The starting design is a 126-residue nanobody modelled against UPF0235 protein NE0395, from Betaproteobacteria.

Target sequence: MSWYSFGNDRSLLILKLYVQPGARQTEAVGICGEELKIKLAALPVDGKANRALTEFLAKRFNVPRKNITLKRGEQSRHKVVEVCQSSNGPEVLFSEMRAE

Starting nanobody: EVQLVESGGGLVQPGGSLRLSCAASGRNFEIITMAWYRQAPGKGRELVAGISISDRIKYADSVKGRFTISRDNAKNTLYLQMNSLRPEDTAVYYCAARVVYDIPIDHPENNISDYWGQGTLVTVSS

Here is the predicted structure of the unmutated complex.
Amino acid sequence: MSWYSFGNDRSLLILKLYVQPGARQTEAVGICGEELKIKLAALPVDGKANRALTEFLAKRFNVPRKNITLKRGEQSRHKVVEVCQSSNGPEVLFSEMRAE
Amino acid sequence: EVQLVESGGGLVQPGGSLRLSCAASGRNFEIITMAWYRQAPGKGRELVAGISISDRIKYADSVKGRFTISRDNAKNTLYLQMNSLRPEDTAVYYCAARVVYDIPIDHPENNISDYWGQGTLVTVSS
């Protein structure tokens, strides 16, 4: 049971996300059940939140926004997103480890 | 709370080998990322090798081909095989882990935490 999975080849990454808008900074903050919880720096309005999420994912996975597809949850906090053609893995969603 | 304990450091001659181990212990956690860092005297802490949540392995350029990172998920143990050691590899080696604790999704607090071991000294000298 995992918040991410690869398709039949590794060019497709599927993410299950719980997205909470209204944060000061966008960050992955937890893994709960089969979802990654992301606090998102965006107003809690569907169009703005979804666009901010797509921009965040495109940047972290180093792909054009067209390679990020919101498959489920356009009007829900529970989202399924597909990432195509990224050379990066799901680990890029987390901040760098810091000493102390 | 998670504890990381490194072992396997010591004194070795140039060209020699060492194998470091890092055992993680604690309750109610799952490890999602583990890595080895090192810090030489007068220098900052640098990544040596890491294993990501998707089992992707990353090495610092200075150790590629000489060091091999691996882990045993059943034992929650991370290893670093260090071959062809050089004096420049002399440092305190630290194990680091990112873990997740089980909490409800509606909980306001983060359930991801980073932990560091106390370090094990590796000295490469004639």

Numbering runs sequentially along each chain, not by an antibody scheme. The binder's CDR2 sits against target Y4, P90 and E91, with binder R56 forming a salt bridge to that glutamate. CDR1 and CDR3 cover a largely hydrophobic surface that includes target V29, I31, F94 and M97, while framework W116 rests on target R98 and A99.

All structures and outcomes here are computed, and none has been checked by experiment. Each candidate is one edit to the incumbent, the best design so far, and only an edit that improves on it is carried forward.

## S54R in CDR2

Problem: Could you say whether the binder attaches better after S54R?

Solution: No, it is predicted to attach less well. Serine lies against target Y4 and P90 and hydrogen-bonds to E91. Arginine instead meets target F6 and brings its positive charge near R10, while binder I53 loses its backbone hydrogen bond to target Y4. Bulk and charge repulsion are plausible causes.

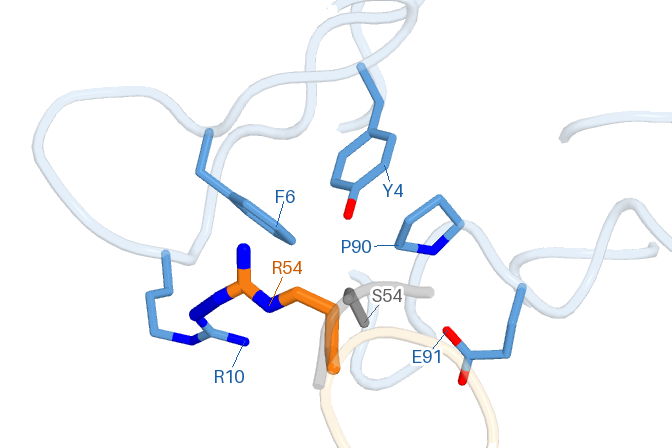
S54R, with the old side chain gray, the new one orange, and target Y4, F6, R10, P90 and E91 blue. Here and below, any dashes link polar atoms that lie close in one sampled model; only those that persist from model to model count as bonds in the text.

## T33Y in CDR1

Problem: Might T33Y make this a weaker binder?

Solution: Not weaker, just equivalent in the prediction. Both side chains rest on target M97. Binder E30 gains contacts with target W3 and I31, but others disappear, including binder N111's hydrogen bond to target I31, so the changes may cancel.

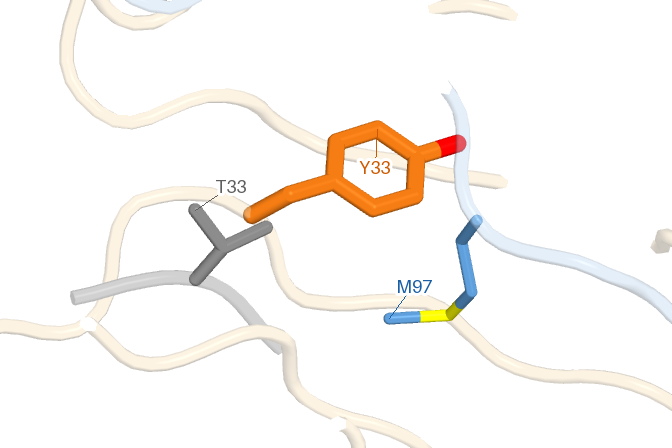
T33Y beside target M97.

## A97T in CDR3

Problem: Is the A97T variant going to bind worse?

Solution: No, it is expected to bind about equally. Alanine and threonine each only graze target M97, so the added hydroxyl and methyl apparently have little to work with.

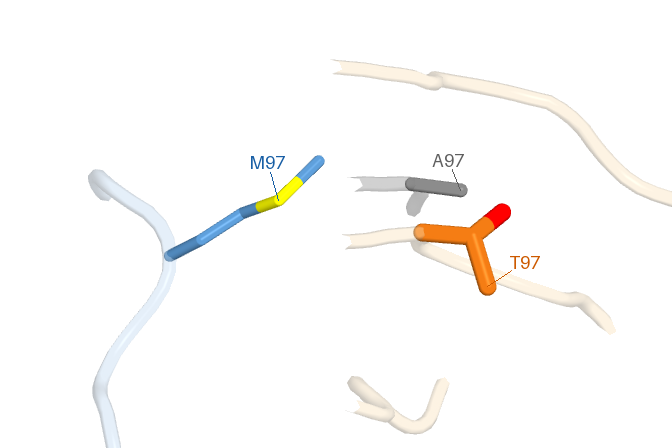
A97T shown with target M97.

## I112V in CDR3

Problem: Would ordering I112V give me a better binder?

Solution: Yes, a better one by prediction, and it becomes the incumbent. Valine, one carbon smaller, keeps isoleucine's contacts with target V29 and F94 but leaves G30. The pose shifts: binder E30 reaches target W3 and I31, and binder I32 meets target E91, while hydrogen bonds to target Y4 and I31 are lost. The shorter side chain may let the surfaces settle together more comfortably.

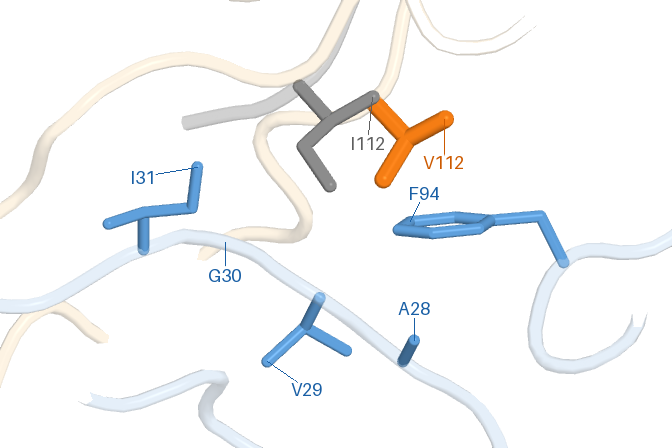
I112V among target A28, V29, G30, I31 and F94.

## S54T in CDR2

Problem: What does S54T do to the interaction?

Solution: It loosens the modelled interaction. In the incumbent, serine touches target F6 and P90 and hydrogen-bonds to E91. Threonine keeps the first two contacts and adds target Y4, but lacks the bond. Its extra methyl may crowd a tight site.

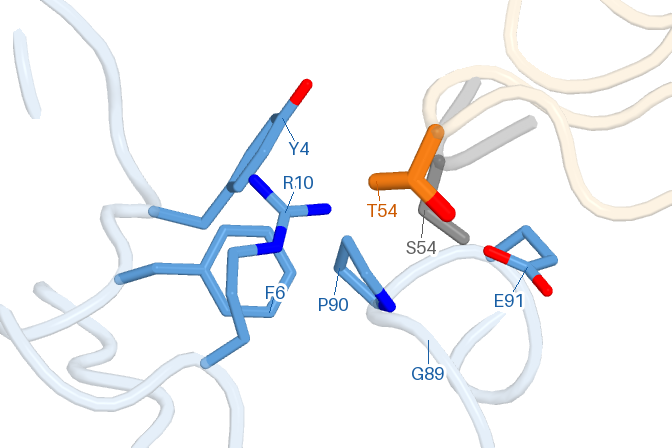
S54T with target Y4, F6, P90 and E91.

## V100Y in CDR3

Problem: Can you tell me whether the binder attaches better with V100Y?

Solution: No, its computed attachment is poorer. Valine nestles against target G30, I31 and F94, whereas tyrosine retains only I31. Binder E30 also lets go of target W3 and I31, and binder V112 of target V29. The ring is probably too large for this hydrophobic niche.

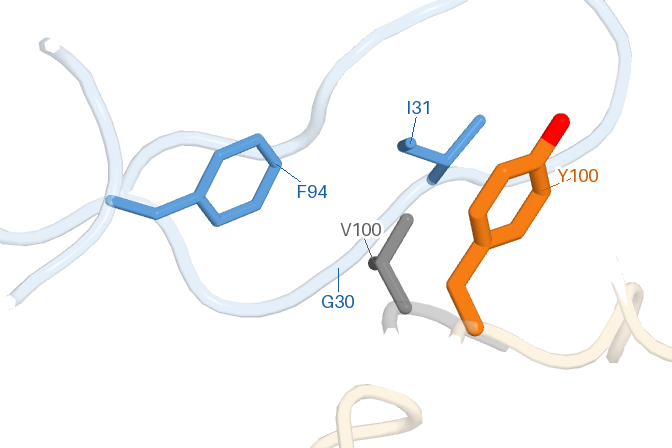
V100Y alongside target G30, I31 and F94.

## I53P in CDR2

Problem: I wonder, does I53P make the binder weaker?

Solution: Yes, it is predicted to be far weaker. Isoleucine leans on target Y4, while proline only brushes Y4 and E91. Hydrogen bonds from binder E30 to target W3 and from binder R98 to target S95 also go. Beyond the lost packing, proline's constrained backbone may distort CDR2.

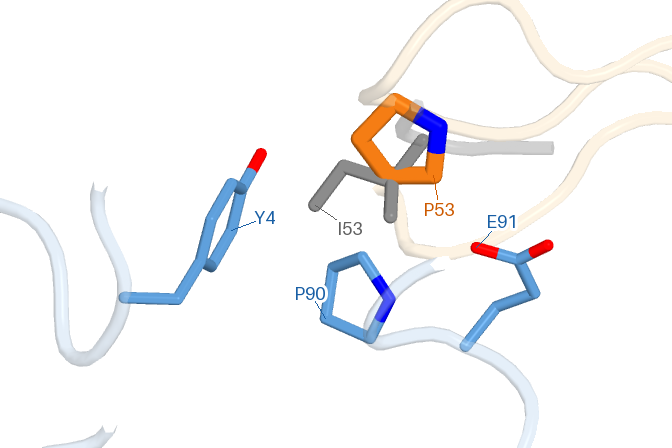
I53P near target Y4, P90 and E91.

## N111G in CDR3

Problem: Will the N111G variant bind worse?

Solution: No, it is expected to bind better, and the edit joins I112V in the incumbent. Glycine preserves asparagine's backbone-to-backbone hydrogen bond with target V29. Binder A96, D102 and I103 gain packing against target M97, I31 and C32 respectively, though hydrogen bonds to target G33 and K37 are lost. Glycine's flexibility may help the loop lie along the target strand.

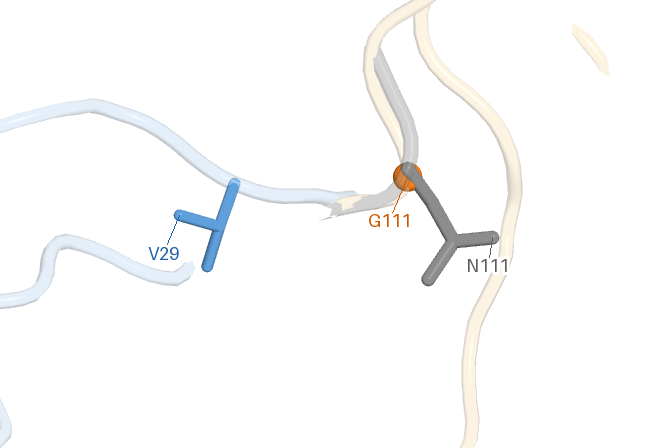
N111G next to target V29.

## I105V in CDR3

Problem: Would I105V give me a better binder than I have now?

Solution: No, the prediction is an equivalent binder. Valine keeps the contact with target Y18 and the backbone hydrogen bond to K37 but no longer reaches C32. Binder W116 picks up target E100, which may offset that small loss.

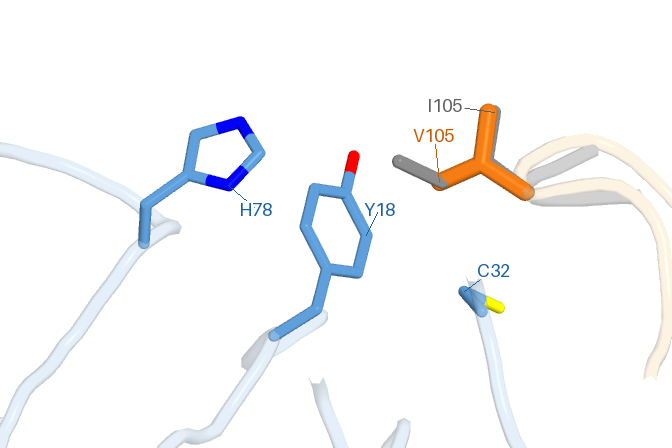
I105V with target Y18, C32 and H78.

## T33K in CDR1

Problem: How does T33K affect the interaction?

Solution: Nothing notable happens; the modelled interaction holds. Threonine now only skims target E91, whereas lysine lies against it and forms a salt bridge with target E96. The cost of desolvating and ordering a long charged side chain may consume the benefit.

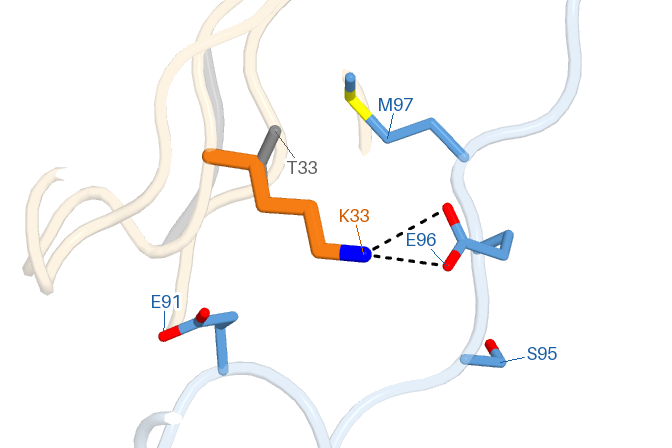
T33K amid target E91, S95, E96 and M97.

## D102Y in CDR3

Problem: Could you say whether D102Y makes the binder attach better?

Solution: Yes, it is predicted to attach better, and the incumbent now carries D102Y too. Aspartate and tyrosine both sit against target I31, so the contacts alone do not explain the gain. A neutral aromatic ring plausibly suits that hydrophobic neighbour better than a carboxylate does.

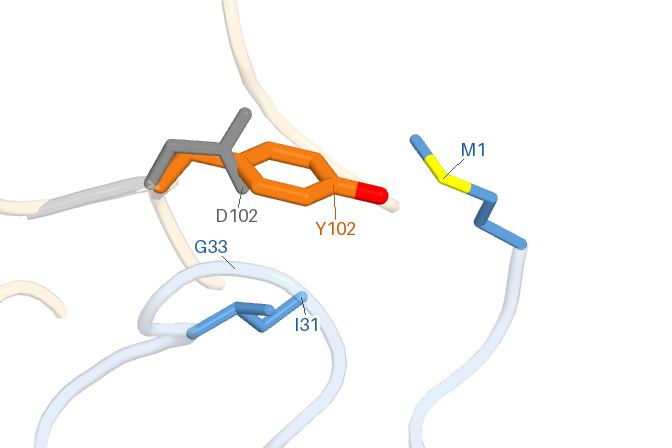
D102Y shown with target M1, I31 and G33.

## D114E in CDR3

Problem: Might you tell me if D114E weakens the binder?

Solution: It is no weaker, just equivalent as computed. Glutamate keeps aspartate's contact with target M97 and extends to target R98, hydrogen-bonding to its backbone. This stretch near the target's C-terminus may be too mobile to reward the addition.

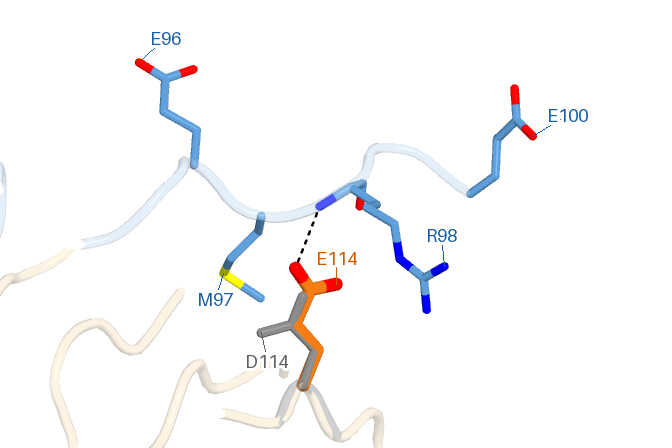
D114E beside target E96, M97, R98 and E100.

## S54A in CDR2

Problem: Is the S54A variant going to bind worse?

Solution: No, predicted binding is about equal. Alanine stays against target F6 and P90, loses serine's hydrogen bond to E91 and gains one through its backbone to target R10. Set beside arginine and threonine, this suggests that small size matters more here than the hydroxyl.

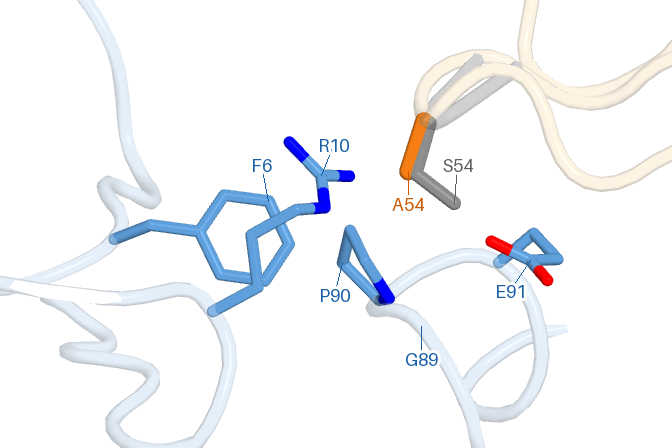
S54A among target F6, R10, P90 and E91.

## D106S in CDR3

Problem: Would ordering D106S get me a better binder?

Solution: No, an equivalent one is expected. Aspartate hardly reaches target K37, and serine makes no lasting contact with the target. The opposite charges apparently contribute little at such a glancing approach.

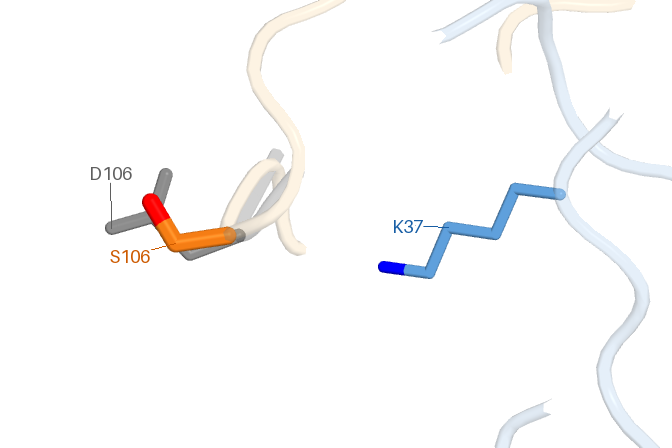
D106S shown with target K37.

## R98A in CDR3

Problem: What does the binder edit R98A do to the interaction?

Solution: Nothing notable; the computed interaction holds. Alanine gives up arginine's hydrogen bonds to target S95 but still touches target M97, and binder I53 gains contact with target E91. Water may readily replace the lost bonds.

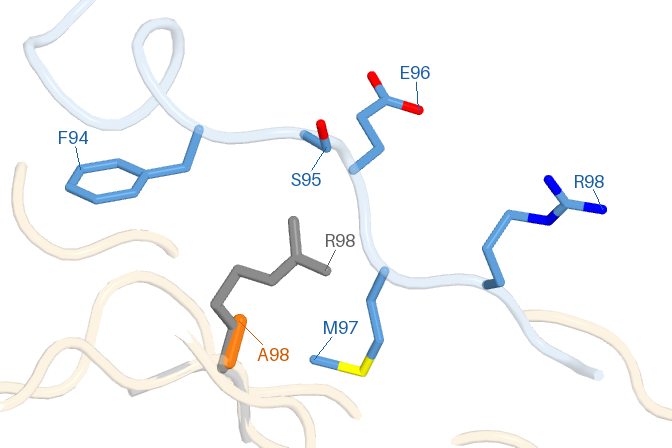
Binder R98A with target F94, S95, E96, M97 and R98.

## N110Q in CDR3

Problem: Does the binder attach better after N110Q?

Solution: No, it is modelled to attach about as before. Both amide side chains rest on target V29, and glutamine's extra length finds no new partner.

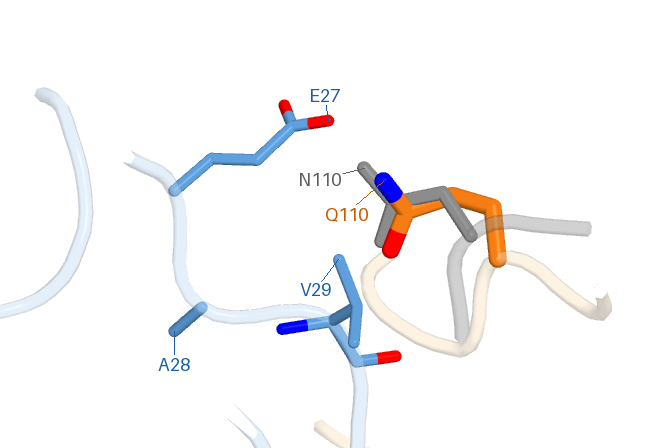
N110Q near target E27, A28 and V29.

## What the predictions favor

The best design combines I112V, N111G and D102Y. It is predicted to bind far better than the start, and its interface is modelled with confidence.

Final nanobody: EVQLVESGGGLVQPGGSLRLSCAASGRNFEIITMAWYRQAPGKGRELVAGISISDRIKYADSVKGRFTISRDNAKNTLYLQMNSLRPEDTAVYYCAARVVYYIPIDHPENGVSDYWGQGTLVTVSS

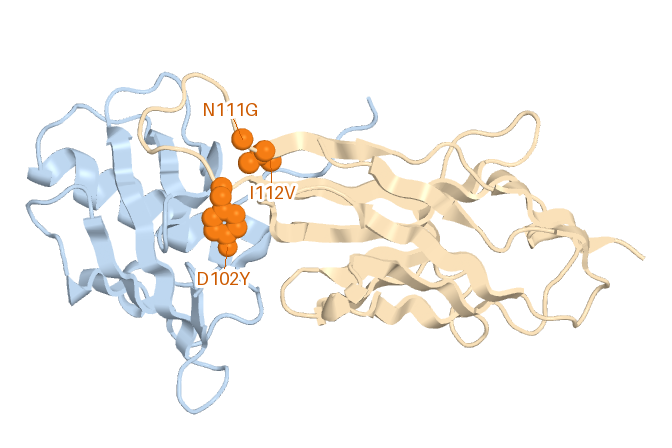
The whole final complex, with the target pale blue, the binder pale orange and the side chains that differ from the start as orange spheres.

The predictions favor a CDR3 that follows the target strand from V29 to C32. Binder Y101 and I103 pair their backbones with target I31, binder G111 does so with target V29, and binder I105 reaches target Y18 and K37. Within this loop, the preferred residues are compact hydrophobic valines at 100 and 112, glycine at 111, and tyrosine over aspartate at 102.

In CDR2, they favor hydrophobic isoleucine at 53 against target Y4 and a small residue, serine or alanine, at 54. Binder S52 and R56 supply polar partners for target E91, and in CDR1, E30 and I32 meet target W3 and F94 respectively, though no candidate tests these four.

The edits to avoid are proline at binder position 53, larger or branched side chains at 54, and a bulky ring at 100. Those tried at 33, 97, 98, 105, 106, 110 and 114 leave predicted binding about the same, even when they add or remove polar bonds to the target's tail. This target appears to reward a close fit along its strand more than extra bonds at the edge of the interface.